The target is an anti-sigma regulatory factor (Ser/Thr protein kinase) from Desulfovibrionaceae.

Target sequence: MLSIELPAVMENLQVFQEAVIREAELTGFSSKGVFSLQLVLEEVFMNIVNHAYADSESGPVSVAVESAPGEMRIRIEDHGAPFNLLEADKPDTTLDMEDRAIGGMGIMLIRQMAKELSYLREDEKNIVHITMVDS

Starting nanobody binder, numbered sequentially along the chain: EVQLVESGGGLVQPGGSLRLSCTTSTSSIDVLFAGWYRQAPGKQRELVASINNADQPHYADSMKGRFTISRDNARNTVFLEMNNLTTEDTAVYYCNALVLRPDGRLGDYWGQGTQVTVSS

All structures and binding effects here are computed, and none has been tested by experiment.

## Trial 1: A54F and Q56Y

Problem: Would we regret ordering the starting binder with A54F and Q56Y?

Solution: Probably; predicted binding gets far worse. In CDR2, A54 rests against target M1, while Q56 only grazes target M1, L2, E23 and E66. The mutant has no reliable modelled pose. Aromatic rings may crowd this edge of the site, though we cannot tell which mutation is responsible. The starting design remains the template, our running best.

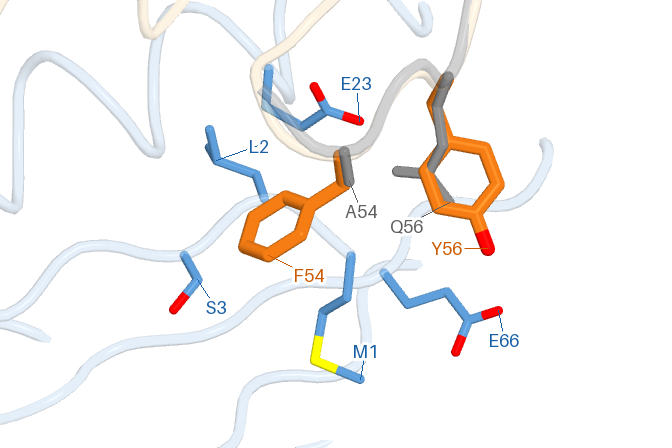
A54F and Q56Y are laid onto the template's pose near target M1, L2 and E23, with old side chains gray, new ones orange and target residues blue. Each close-up shows one of several predicted models, with close polar atoms joined by dashes; the discussion ignores those that don't recur across predictions.

## Trial 2: L106A

Problem: Is L106A enhancing, neutral or detrimental for affinity?

Solution: Strongly detrimental, by prediction. L106 in CDR3 lies against V15 and E18 on the target's helix, and with alanine the binder cannot be placed with confidence. Leucine can cover both a valine and the hydrocarbon part of a glutamate, whereas a methyl group probably falls short. We keep L106.

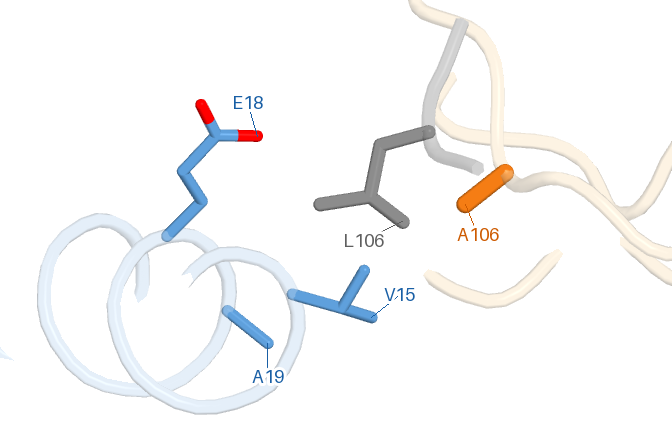
L106A is overlaid on the template's pose beside target V15, E18 and A19.

## Trial 3: F33H

Problem: How does F33H affect recognition of the target?

Solution: Predicted recognition suffers. F33 in CDR1 bridges target strand residue L2 and helix residues A19, R22, E23 and L26. Histidine retains only L2, and binder H58 also loses its packing against target L26. The smaller, more polar ring seems a poor match for a surface of hydrophobic residues and the carbon stems of charged ones. F33 stays.

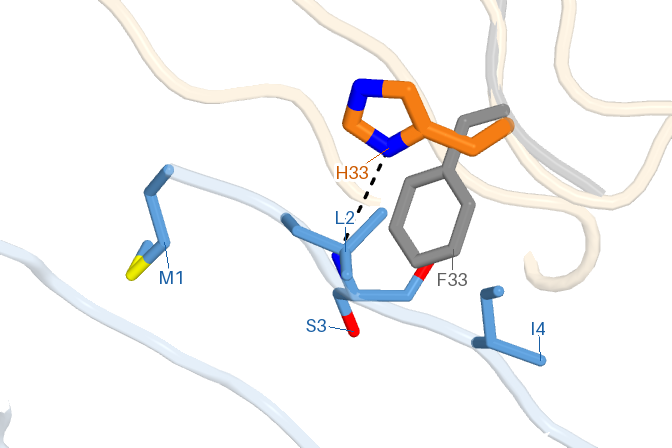
F33H appears near target M1, L2, S3 and I4, with the old binder laid onto the new pose.

## Trial 4: Q56Y and L98I

Problem: Would Q56Y with L98I be an order to regret?

Solution: Probably; binding is predicted to be much worse. Q56 hardly reaches the target, while L98 in CDR3 leans on target R22. No dependable pose emerges for the mutant. Isoleucine branches closer to the backbone and may fit the arginine less well, but Q56Y also appears in trial 1 and could account for both losses. Neither mutation is kept.

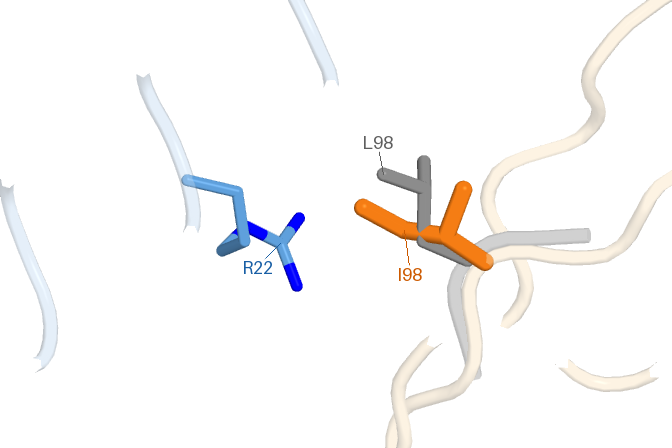
L98I is shown beside target R22, with the variant laid onto the template's pose.

## Trial 5: R101L and G104Y

Problem: How should we classify R101L with G104Y: enhancing, neutral or detrimental?

Solution: Enhancing; predicted affinity plainly improves. In CDR3, position 101 has no consistent target contact as either arginine or leucine. G104 merely brushes target L6, N12 and V15, whereas Y104 settles against target L6 and P7. Binder L100 also takes over from L32 in contacting target I4.

Tyrosine is a natural partner for leucine and proline, but a new contact need not be the cause of a gain. Removing a charge or replacing a flexible glycine could matter too, and this pair cannot separate those effects. Both mutations enter the template.

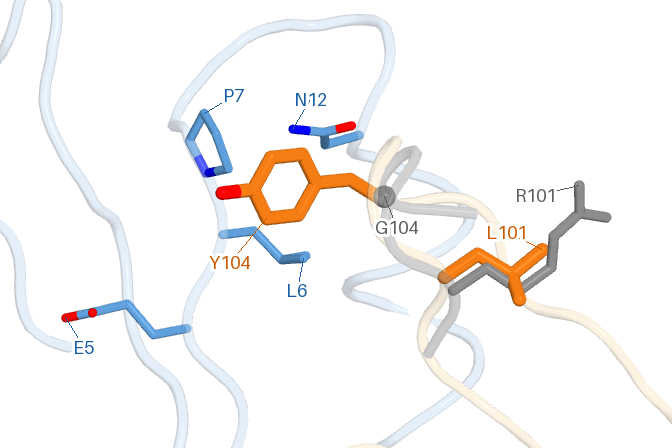
G104Y and R101L are shown with target E5, L6, P7 and N12.

## Trial 6: L100D and L106S

Problem: What do L100D and L106S do to recognition?

Solution: Recognition suffers badly in the prediction. L100 covers target I4 and L6, but aspartate keeps only L6. L106 covers target V15 and E18, but serine keeps only V15. Binder Y104 moves from target L6 and P7 to E11, while binder L32 picks up target I4 and binder L98 picks up target E18.

Short polar side chains probably cover this hydrophobic patch poorly, despite the rearrangement. That agrees with L106A, although the aspartate's share of the loss is unknown. Both leucines stay.

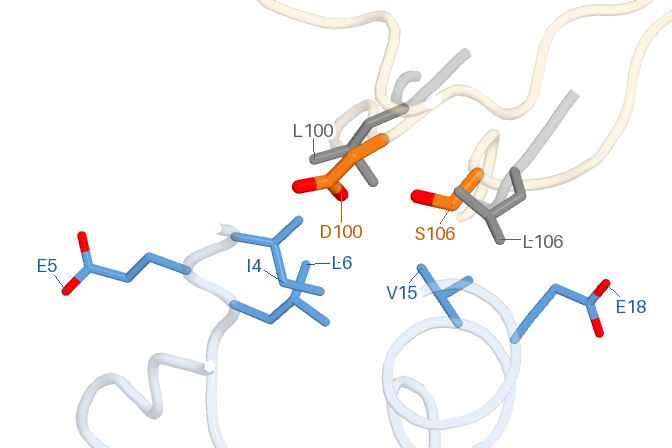
L100D and L106S are shown with target I4, L6, V15 and E18.

## Trial 7: P102G and Y104I

Problem: Would we be sorry to have ordered P102G with Y104I?

Solution: Probably; modelled binding falls sharply. P102 makes no lasting target contact, Y104 lies on target L6 and P7, and the mutant yields no trustworthy pose. Exchanging rigid proline for glycine may loosen CDR3, and isoleucine's branching may not suit the loop. Either could be responsible, and the template is unchanged.

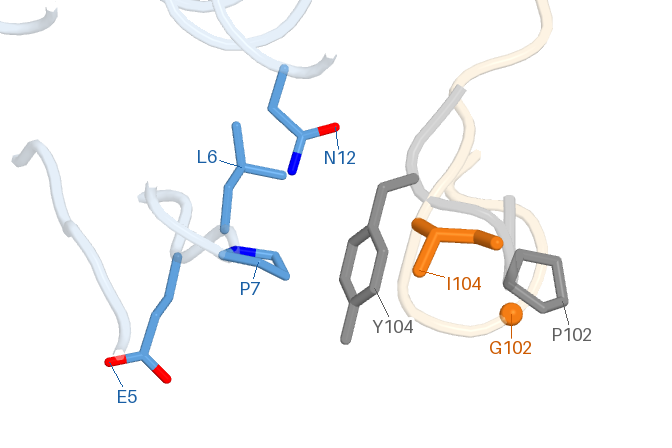
Y104I and P102G are overlaid on the template's pose near target L6, P7 and N12.

## Trial 8: I29V

Problem: Does I29V count as enhancing, neutral or detrimental?

Solution: Neutral, by prediction. Neither isoleucine nor valine at this CDR1 position makes steady contact with the target. Trimming one carbon while preserving the branched, hydrophobic character presumably leaves the binding surface as it is. The template keeps I29.

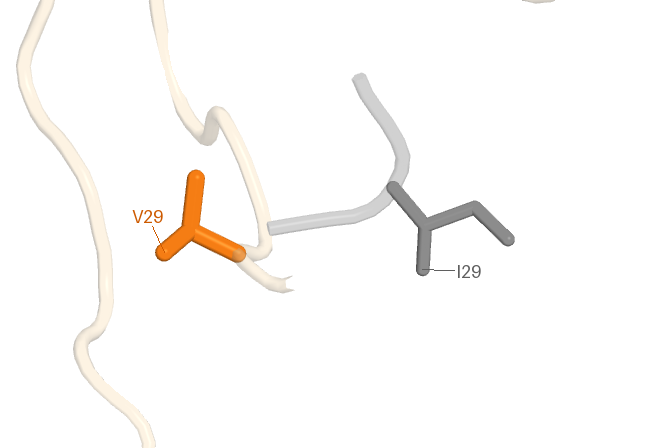
I29V is shown with the old binder laid onto the new pose and no target residue close enough to draw.

## Trial 9: Y104K

Problem: How well does the binder recognise the target after Y104K?

Solution: Predicted recognition looks essentially the same. Lysine keeps tyrosine's contact with target L6 but loses P7, and target I4 passes from binder L100 back to L32. Lysine's carbon stem can lie along a leucine with its charge left in water, so the ring and its P7 contact appear dispensable. With nothing gained, Y104 stays.

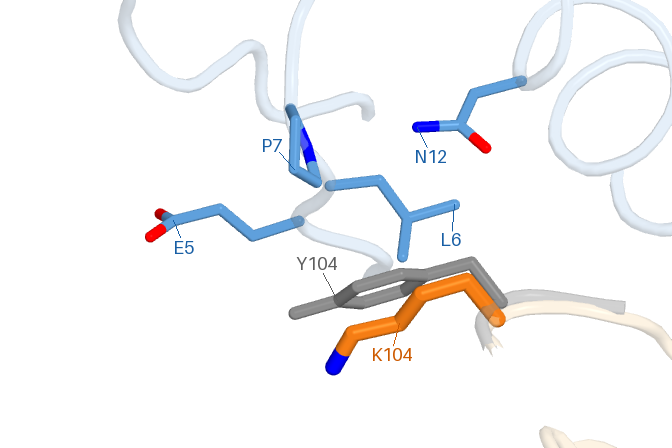
Y104K is shown beside target E5, L6, P7 and N12.

## Trial 10: L100F

Problem: Is L100F something we would regret ordering?

Solution: Probably; expected binding is far worse. L100 sits against I4 and L6 on the target's strand, and phenylalanine leaves the binder without a convincing pose. Both side chains are hydrophobic, so shape is the likelier problem: a broad, rigid ring may not fit where leucine does. We retain L100.

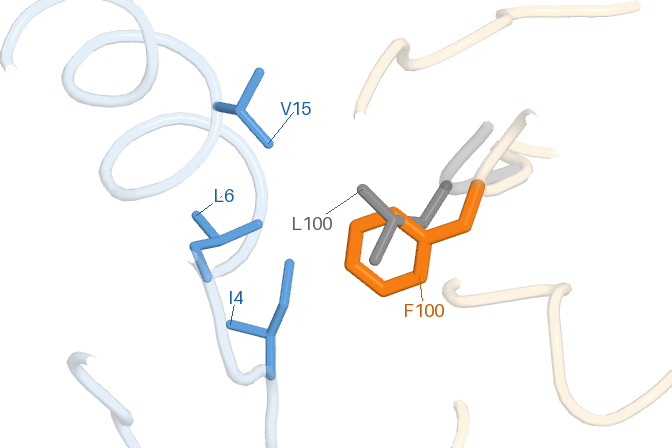
L100F is laid onto the template's pose beside target I4, L6 and V15.

## Trial 11: A54G

Problem: Where does A54G fall: enhancing, neutral or detrimental?

Solution: Enhancing; the predicted affinity is plainly better. A54 packs against target M1, whereas G54 forms a backbone-to-backbone hydrogen bond with it. Contact with target I4 also shifts from binder L100 to L32.

Losing the methyl group probably lets CDR2 approach or turn enough to make that bond. A preference for little bulk here would also fit trial 1, though A54F is not tested alone. A54G joins the template.

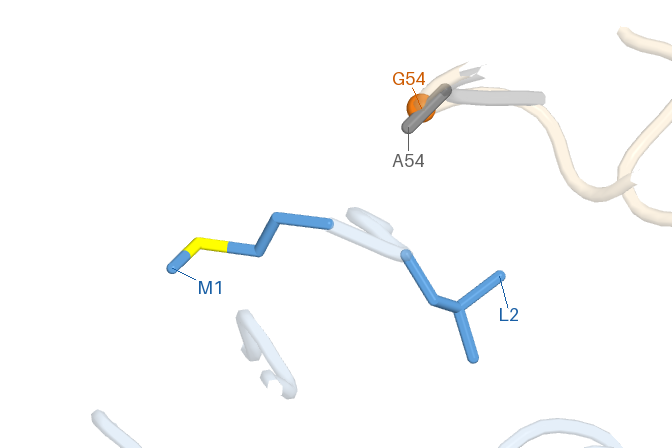
A54G is shown next to target M1 and L2.

## Trial 12: L32Q and L98A

Problem: What happens to recognition with L32Q and L98A?

Solution: It is predicted to suffer severely. L32 in CDR1 meets target I4, and L98 meets target R22; the mutant cannot be positioned reliably. Glutamine puts a polar amide beside an isoleucine, while alanine removes most of the surface that lies against the arginine. Either could weaken the packing, and neither is carried forward.

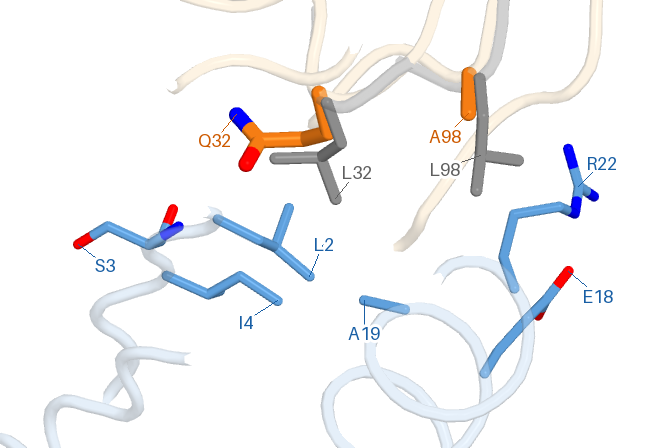
L32Q and L98A are overlaid on the template's pose near target I4, E18 and R22.

## Trial 13: L32R

Problem: Would an order for L32R be cause for regret?

Solution: Probably; predicted binding drops steeply. Leucine's contact with target I4 gives way to a model with no credible pose. A long, charged side chain is likely hard to accommodate against this hydrophobic strand residue. This single mutation shows that position 32 is sensitive even with L98 intact. L32 stays.

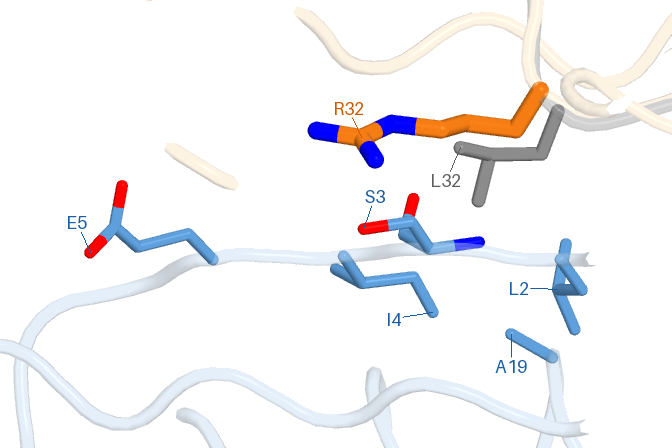
L32R is laid onto the template's pose near target L2, I4 and E5.

## Trial 14: Y104A

Problem: Should we call Y104A enhancing, neutral or detrimental?

Solution: Neutral, according to the prediction. Tyrosine's packing on target L6 and P7 dwindles to glancing contacts with L6, N12 and V15, at no evident cost.

As with lysine, the ring seems unnecessary. The gain in trial 5 may therefore owe more to R101L or to replacing glycine, and the loss in trial 7 is unlikely to come from removing the ring alone. The contacts do not settle either question. The template keeps Y104.

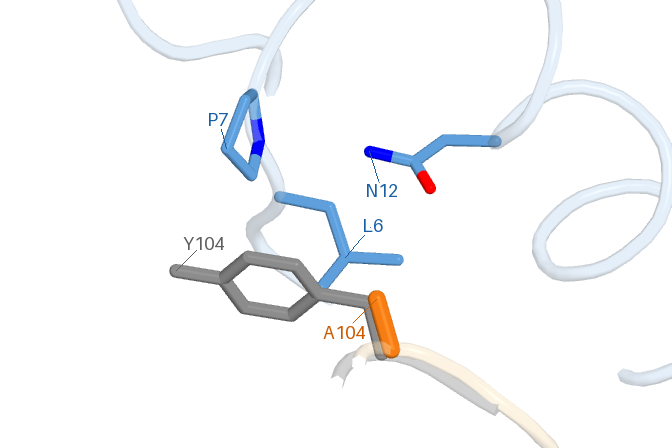
Y104A is shown near target L6, P7 and N12.

## Trial 15: S50A

Problem: Does S50A change how well the binder recognises the target?

Solution: Modelled recognition is about the same. Serine and alanine at this CDR2 position both touch target L26, and in the mutant binder L100 regains target I4. The hydroxyl appears to add little, so either small side chain serves. S50A is not adopted.

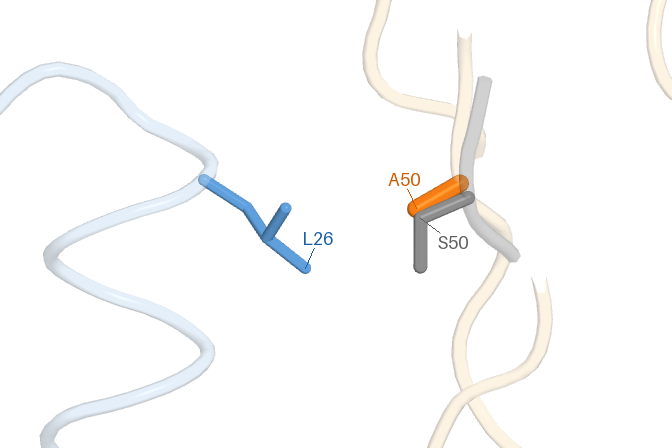
S50A is shown against target L26.

## What the target wants

The best design comes from trial 11. It carries A54G, R101L and G104Y and is predicted to bind far better than the start, with a confidently modelled interface.

Final sequence: EVQLVESGGGLVQPGGSLRLSCTTSTSSIDVLFAGWYRQAPGKQRELVASINNGDQPHYADSMKGRFTISRDNARNTVFLEMNNLTTEDTAVYYCNALVLLPDYRLGDYWGQGTQVTVSS

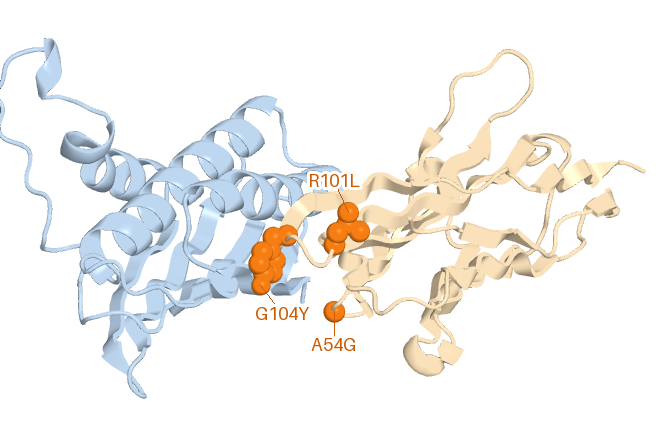
The final complex has the target in pale blue, the binder in pale orange and the side chains that differ from the start as orange spheres.

The predictions favor hydrophobic side chains of well-matched size across the target's strand and helix. Binder F33 spans the two, L32 and L100 cover target I4 and L6, and L106 covers target V15 and E18. Binder L98 lies against target R22, though it is only ever mutated alongside another position.

Polar contacts accompany this packing. The predictions favor glycine at binder position 54, whose backbone bonds to target M1. Binder N53 hydrogen-bonds to the backbone of target S3, N52 and H58 hydrogen-bond to target E23, and D108 forms a salt bridge with target R22; these binder residues are never varied, so their value is untested.

In the binder, the models tolerate valine at 29, alanine at 50, and lysine or alanine at 104. They disfavor histidine at 33, arginine at 32, phenylalanine at 100 and alanine at 106. With less certainty, because the evidence comes from paired mutations, they also argue against aromatic bulk at 54 and 56, short polar residues at 100 and 106, and glycine at 102.